Client: The target is a bacterial GIY-YIG domain-containing protein: MGTRQYWTYILVSGSGNAMYIGVTNDLERRIWEHRNGQGSEFARKYRATRLVYAEEYDNPNDAIAREKQLKGWRRERKNELVRTINPEFRDLMPSE
The starting binder is a nanobody: EVQLVESGGGLVQAGGSLRLSCVASGITISHRNMAWYRQPPGNERDWVATIISRFTVYADSVKGRFTVSRDNAKNTLYLQMNSLEPEDTATYYCWDARSEIWGQGTLVTVSS

The predicted pose of the binder on its target:
Amino acid sequence: MGTRQYWTYILVSGSGNAMYIGVTNDLERRIWEHRNGQGSEFARKYRATRLVYAEEYDNPNDAIAREKQLKGWRRERKNELVRTINPEFRDLMPSE
Amino acid sequence: EVQLVESGGGLVQAGGSLRLSCVASGITISHRNMAWYRQPPGNERDWVATIISRFTVYADSVKGRFTVSRDNAKNTLYLQMNSLEPEDTATYYCWDARSEIWGQGTLVTVSS
């Protein structure tokens, strides 16, 4: 009962200069949408399609609260968070 | 209070295998972002592997040889290390990103 999951996630552009933070209940579908130009207008404009960070929640309100928190951080603090578990900013969902 | 306790280290011959365990208390590790780091003698801690949700990523030096996994029922994170090399000699630490807690470490020594 209750296998629903929610993610707060971070995408970066190829160069790493643009960063997008979002929330979803279907991470694979949402990343596919971003990579096919059907994601957010910001992420599409700056080509932020590399998934470098995610946090998983059972409760959507927790994911939304985290998204709001992360959006309020300066860029270097967000970079530090990513580095704690993905220091090389690797794509978590690489294409074949 | 969050505690992480690593175990499974020891002396092993090059080419051998070990499985490290990190037992968590004070948190439930399911779906948490967790990582393994190692500190070779006289050096800084180096990132080894990370598990984020169901995704895993590895440092190039261990890719293909090490596997991170977790057992939610036992609240335990694992690092399976195969084809060990002397350069893998280090104290291995687990890390929980949310709590920012390190374990105490477990020593792995790989002899040639």
Where do they meet?

Consultant: The site spans the target's strand residues W7 and Y53 to Y57, helix residues including L27, E28, T84 and I85, and loop residues including D58, R90 and L92. Numbering is sequential along each chain, not an antibody scheme. All structures and binding effects here are computed, not measured. The reference is the best design so far, initially the starting one.

Client: True or false: swapping the binder's R to N at position 98 beats the reference.

Consultant: False, they are predicted to tie. In CDR3, R98 rests against the target's Y57, while the shorter asparagine makes no lasting contact, so that packing seems dispensable.

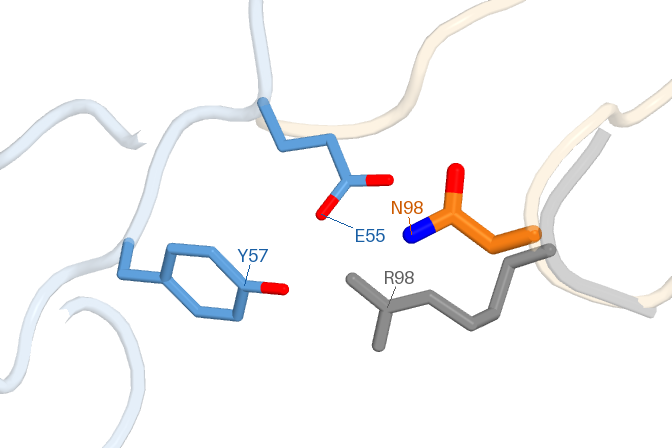
R to N at position 98 near the target's E55 and Y57, with the old side chain gray, the new orange and target residues blue. Here and below, any dashes link polar atoms that lie close in one sampled model; the text counts only contacts that most of the models share.

Client: Which way does binding move with A to E at position 59?

Consultant: Neither way, as modelled. This CDR2 alanine grazes the target's R90, and glutamate only brushes E88 and R90, forming no salt bridge.

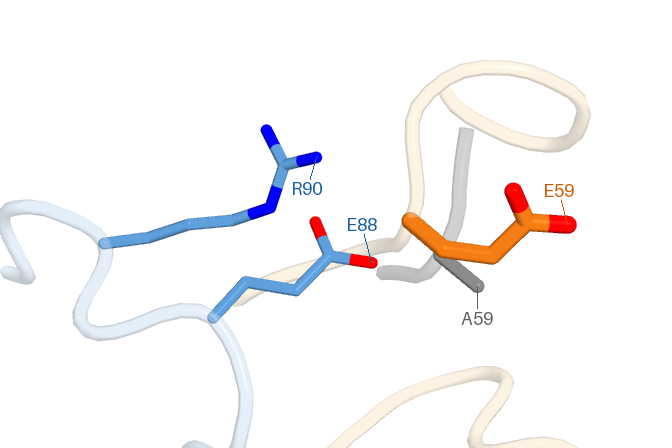
A to E at position 59, with the target's E88 and R90.

Client: Does the mutant with F to W at position 55 and Y to R at position 58 gain or lose affinity?

Consultant: Neither, by prediction. In CDR2, F55 packs against the target's L27, L92 and M93; tryptophan trades L92 for W7 and E28. Position 58 keeps its backbone hydrogen bond to the target's R90.

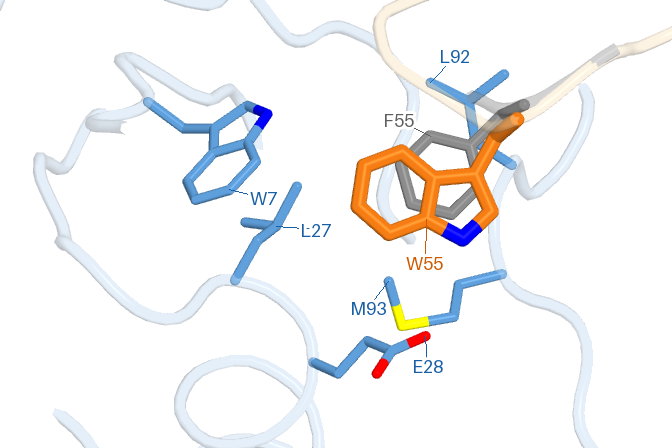
F to W at position 55, with the target's W7, L27, E28, L92 and M93.

Client: Does the nanobody bind better with A to D at position 97?

Consultant: Yes, it is predicted to, and this becomes the reference. The CDR3 alanine hardly reaches the target's T84 and I85. Aspartate packs against I85 and hydrogen-bonds to Y53, apparently outweighing repulsion from the target's nearby E55. The binder's H31 also gains a hydrogen bond to the target's D58.

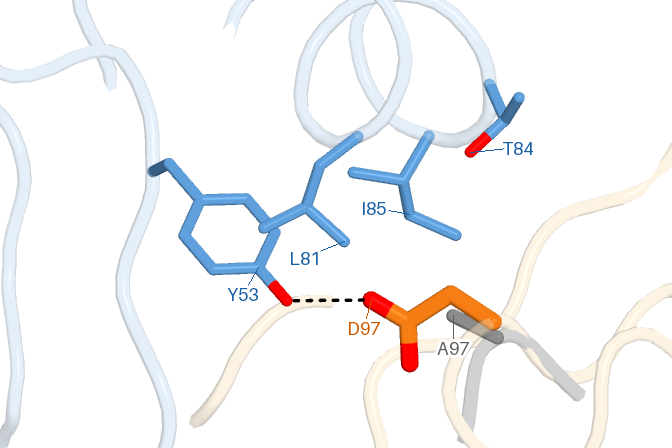
A to D at position 97, with the target's Y53, L81, T84 and I85.

Client: Is T to V at position 50, with V to Y at position 57, a gain in affinity?

Consultant: No, predicted affinity drops sharply. Lacking threonine's hydroxyl, V50 still packs against the target's I85 but loses the hydrogen bond to its backbone. The new tyrosine packs and hydrogen-bonds at the target's L92, while the binder's F55 loses touch with that residue. Either CDR2 swap could be responsible.

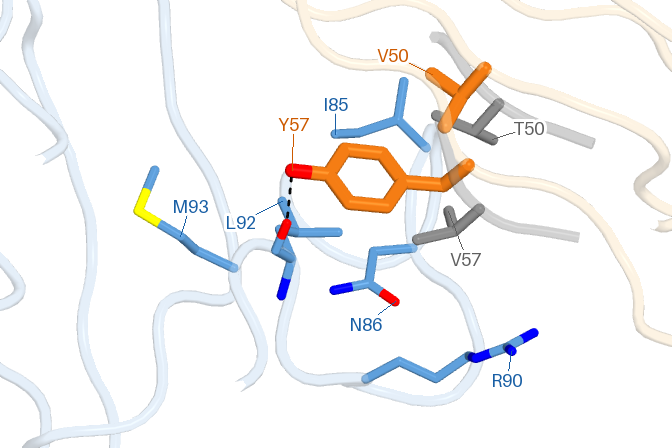
V to Y at position 57 and T to V at position 50, with the target's I85, N86, R90, L92 and M93.

Client: True or false: V to L at position 57 outperforms the reference.

Consultant: True, in the predictions, and it is carried forward. Valine only skims the target's N86, R90 and L92. Leucine, a carbon longer, packs against them all, probably filling spare room.

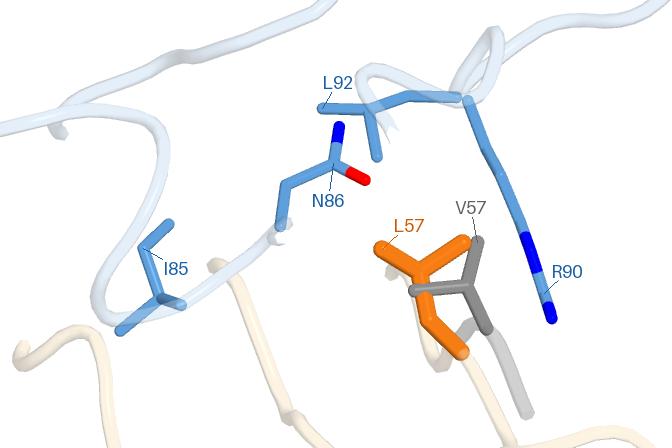
V to L at position 57, with the target's I85, N86, R90 and L92.

Client: Which direction does N to V at position 33 take binding?

Consultant: Steeply downward, as computed. In CDR1, N33 hydrogen-bonds to the target's Y53 and the backbone of A54. Valine packs against I85 but cannot replace those bonds, which likely explains the loss.

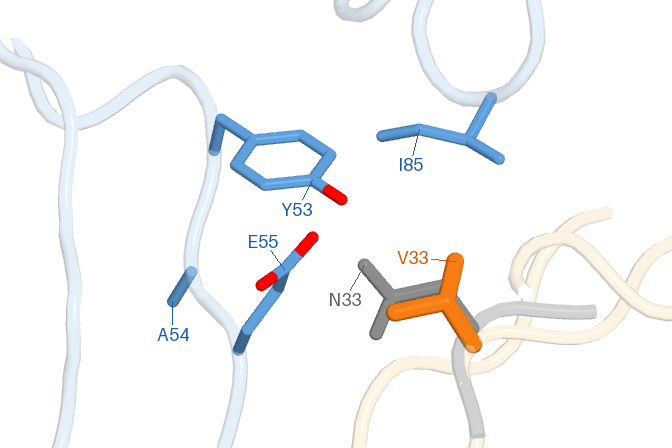
N to V at position 33, with the target's Y53, A54, E55 and I85.

Client: Is affinity lost or gained with Y to F at position 58?

Consultant: Neither is expected. The hydrogen bond to the target's R90 uses the binder's backbone, so it survives removal of the hydroxyl.

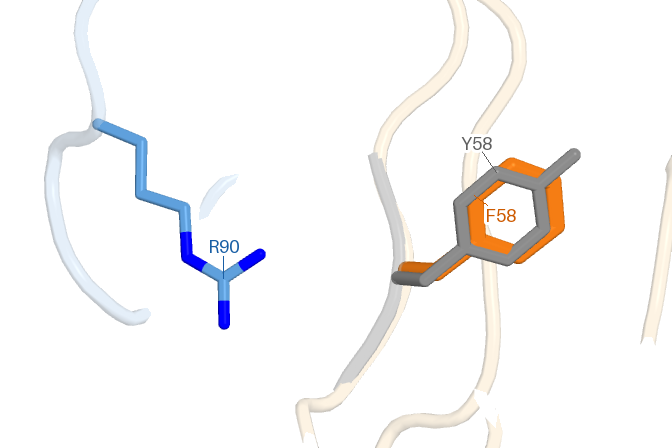
Y to F at position 58, with the target's R90.

Client: Is binding better with E to I at position 100?

Consultant: No, it is modelled as about the same. This CDR3 glutamate only grazes the target's R77, and isoleucine finds no steady partner.

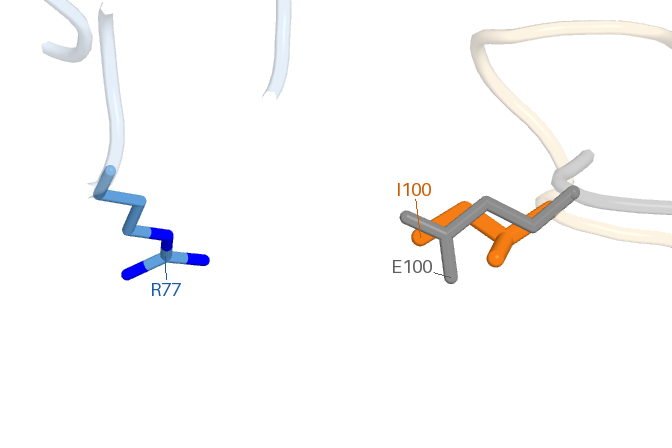
E to I at position 100, with the target's R77.

Client: Is T to W at position 50 a gain-of-affinity swap?

Consultant: No, predicted binding is far worse. Threonine fits against the target's I85 and hydrogen-bonds to its backbone. Tryptophan yields no reliable bound arrangement; plausibly, it is too bulky here.

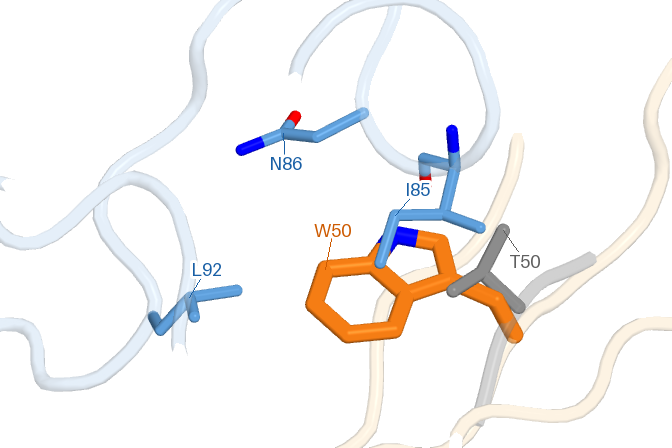
T to W at position 50, with the target's I85, N86 and L92.

Client: True or false: F to L at position 55 plus D to G at position 97 beats the reference.

Consultant: False, it is predicted to underperform. Leucine loses the target's L27 and hardly meets L92 and M93, while glycine gives up aspartate's hold on Y53 and I85. Either loss could matter.

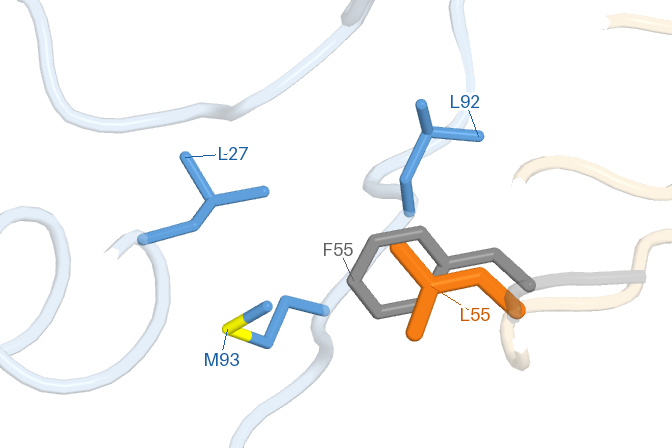
F to L at position 55, with the target's L27, L92 and M93.

Client: How does binding shift with F to P at position 55 and L to F at position 57?

Consultant: Far downward, by prediction. Proline retains just a trace of the ring's hydrophobic contact, at the target's L92. F57 packs against L92 but loses N86 and R90. The swaps' effects cannot be separated.

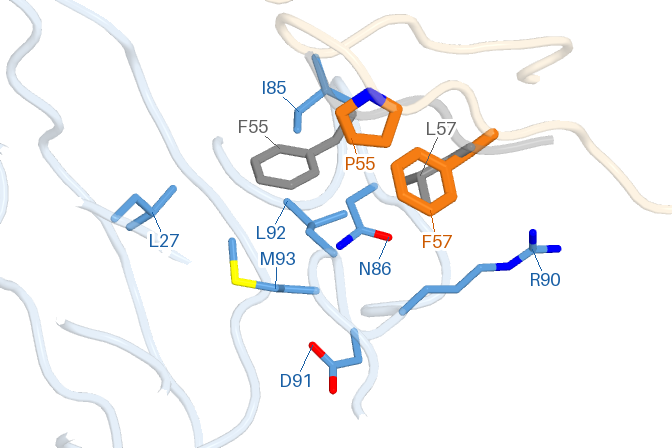
L to F at position 57 and F to P at position 55, with the target's L27, I85, N86 and R90 to M93.

Client: Does Y to D at position 58 gain or lose affinity?

Consultant: Neither, as computed. Even without a ring, the backbone bond to the target's R90 persists, suggesting this side chain matters little.

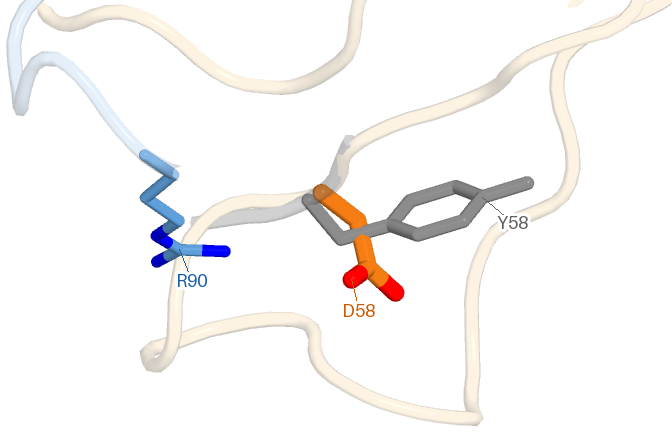
Y to D at position 58, with the target's R90.

Client: Does it bind better with H to N at position 31 and A to Y at position 35?

Consultant: No, far worse, the predictions say. In the reference's CDR1, H31 contacts the target's E56 and D58, and A35 lies just off T84 and I85. The mutant has no dependable docked structure. Tyrosine may crowd that helix, but neither swap is tested alone.

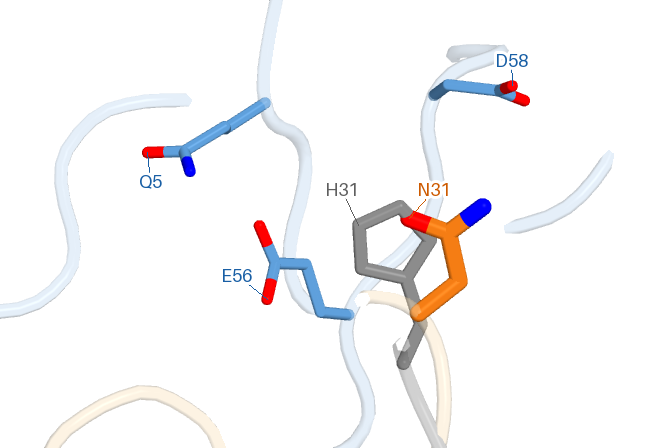
H to N at position 31, with the target's Q5, E56 and D58.

Client: Does R to L at position 98 raise affinity?

Consultant: No, predicted affinity is about unchanged. Arginine now hydrogen-bonds to the target's E56 backbone and packs against Y57; leucine merely brushes E55 and R66. As with asparagine, losing arginine's contacts appears to cost little.

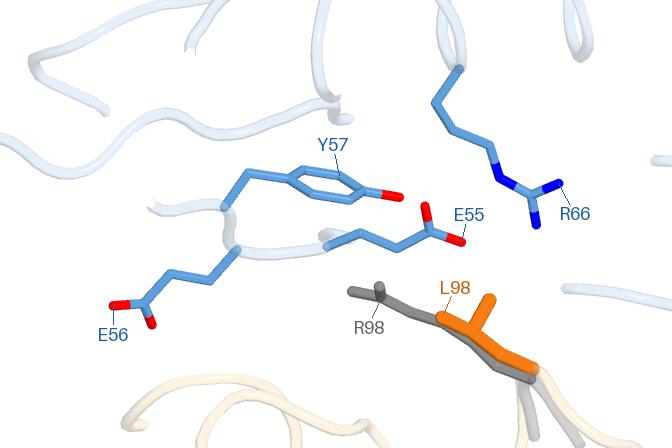
R to L at position 98, with the target's E55, E56, Y57 and R66.

Client: True or false: E to L at position 100 outperforms the reference.

Consultant: False, a tie is expected. Glutamate's faint contact with the target's R77 disappears, and leucine, like isoleucine, finds nothing to pack against.

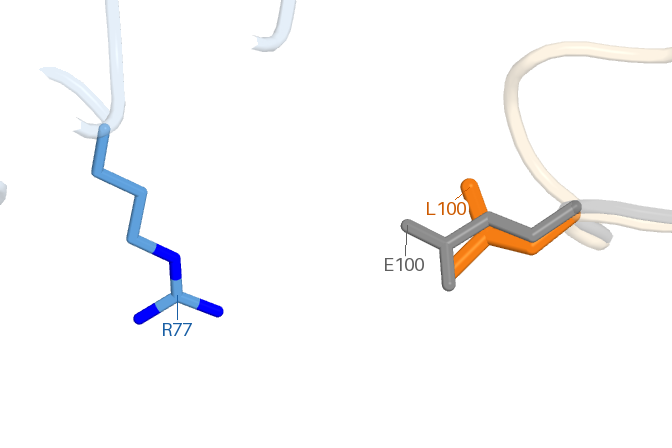
E to L at position 100, with the target's R77.

Client: Which way does binding go with S to R at position 30 and H to L at position 31?

Consultant: Upward, as modelled, making this the reference. In CDR1, serine has no steady contact, whereas arginine forms a salt bridge with the target's D58. Leucine gives up histidine's hydrogen bond to D58 and packs against the target's E56 and Y57. The swaps may complement each other, and neither earns the credit alone.

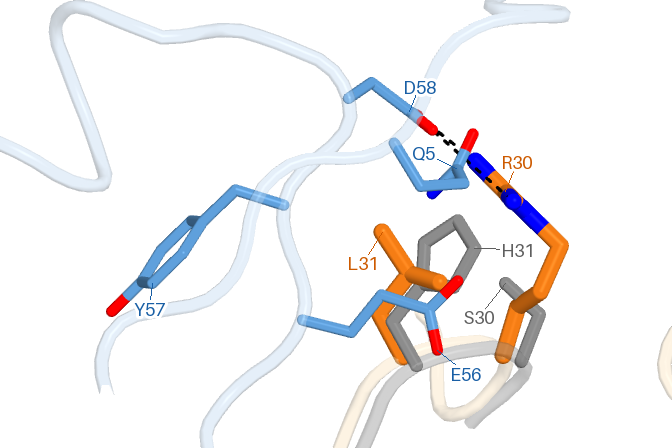
H to L at position 31 and S to R at position 30, with the target's Q5, E56, Y57 and D58.

Client: Is affinity gained or lost with I to L at position 52?

Consultant: Neither, by prediction. In CDR2, both isomers pack against the target's A54, I85 and L92, so the branching seems unimportant.

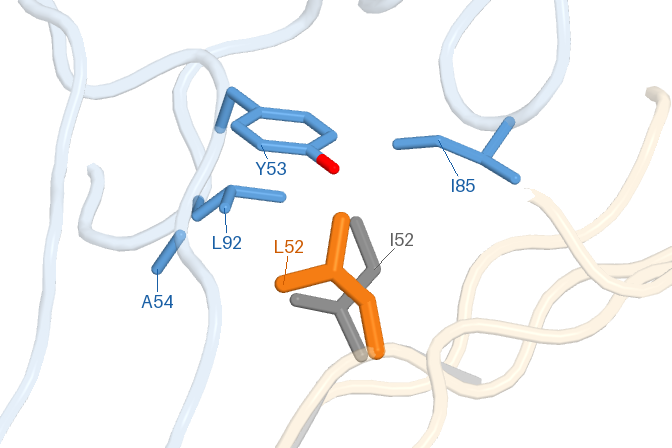
I to L at position 52, with the target's Y53, A54, I85 and L92.

Client: Which design is best overall?

Consultant: The one combining A to D at position 97, V to L at position 57, S to R at position 30 and H to L at position 31, predicted to bind far better than the start: EVQLVESGGGLVQAGGSLRLSCVASGITIRLRNMAWYRQPPGNERDWVATIISRFTLYADSVKGRFTVSRDNAKNTLYLQMNSLEPEDTATYYCWDDRSEIWGQGTLVTVSS

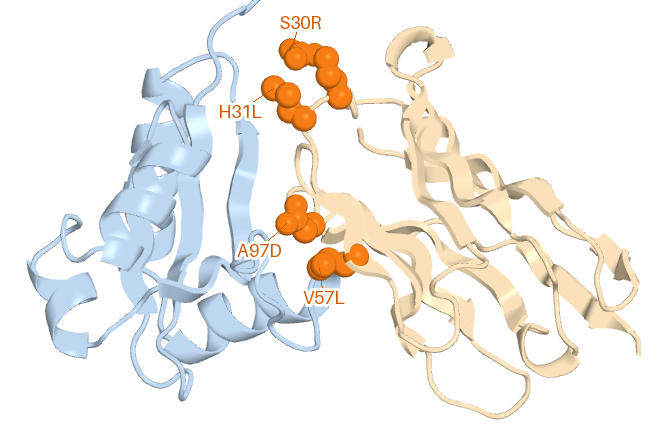
The final complex, with the target pale blue, the binder pale orange and side chains that differ from the start as orange spheres.

Client: What does this target want from a binder?

Consultant: The predictions favor hydrophobic packing around the target's L92: isoleucine or leucine at binder position 52, an aromatic ring at 55 and leucine at 57. They also favor compact polar side chains, with N33 and D97 bonding to the target's Y53, and T50 to its I85 backbone. R30 and L31, as a pair, suit the target's E56 to D58 stretch. Positions 58, 59, 98 and 100 tolerate the swaps tried, without benefit.

The predictions argue against valine at 33 and tryptophan at 50. Tyrosine at 35, aromatics at 57 and smaller residues at 55 are also suspect, though each appears only alongside another swap.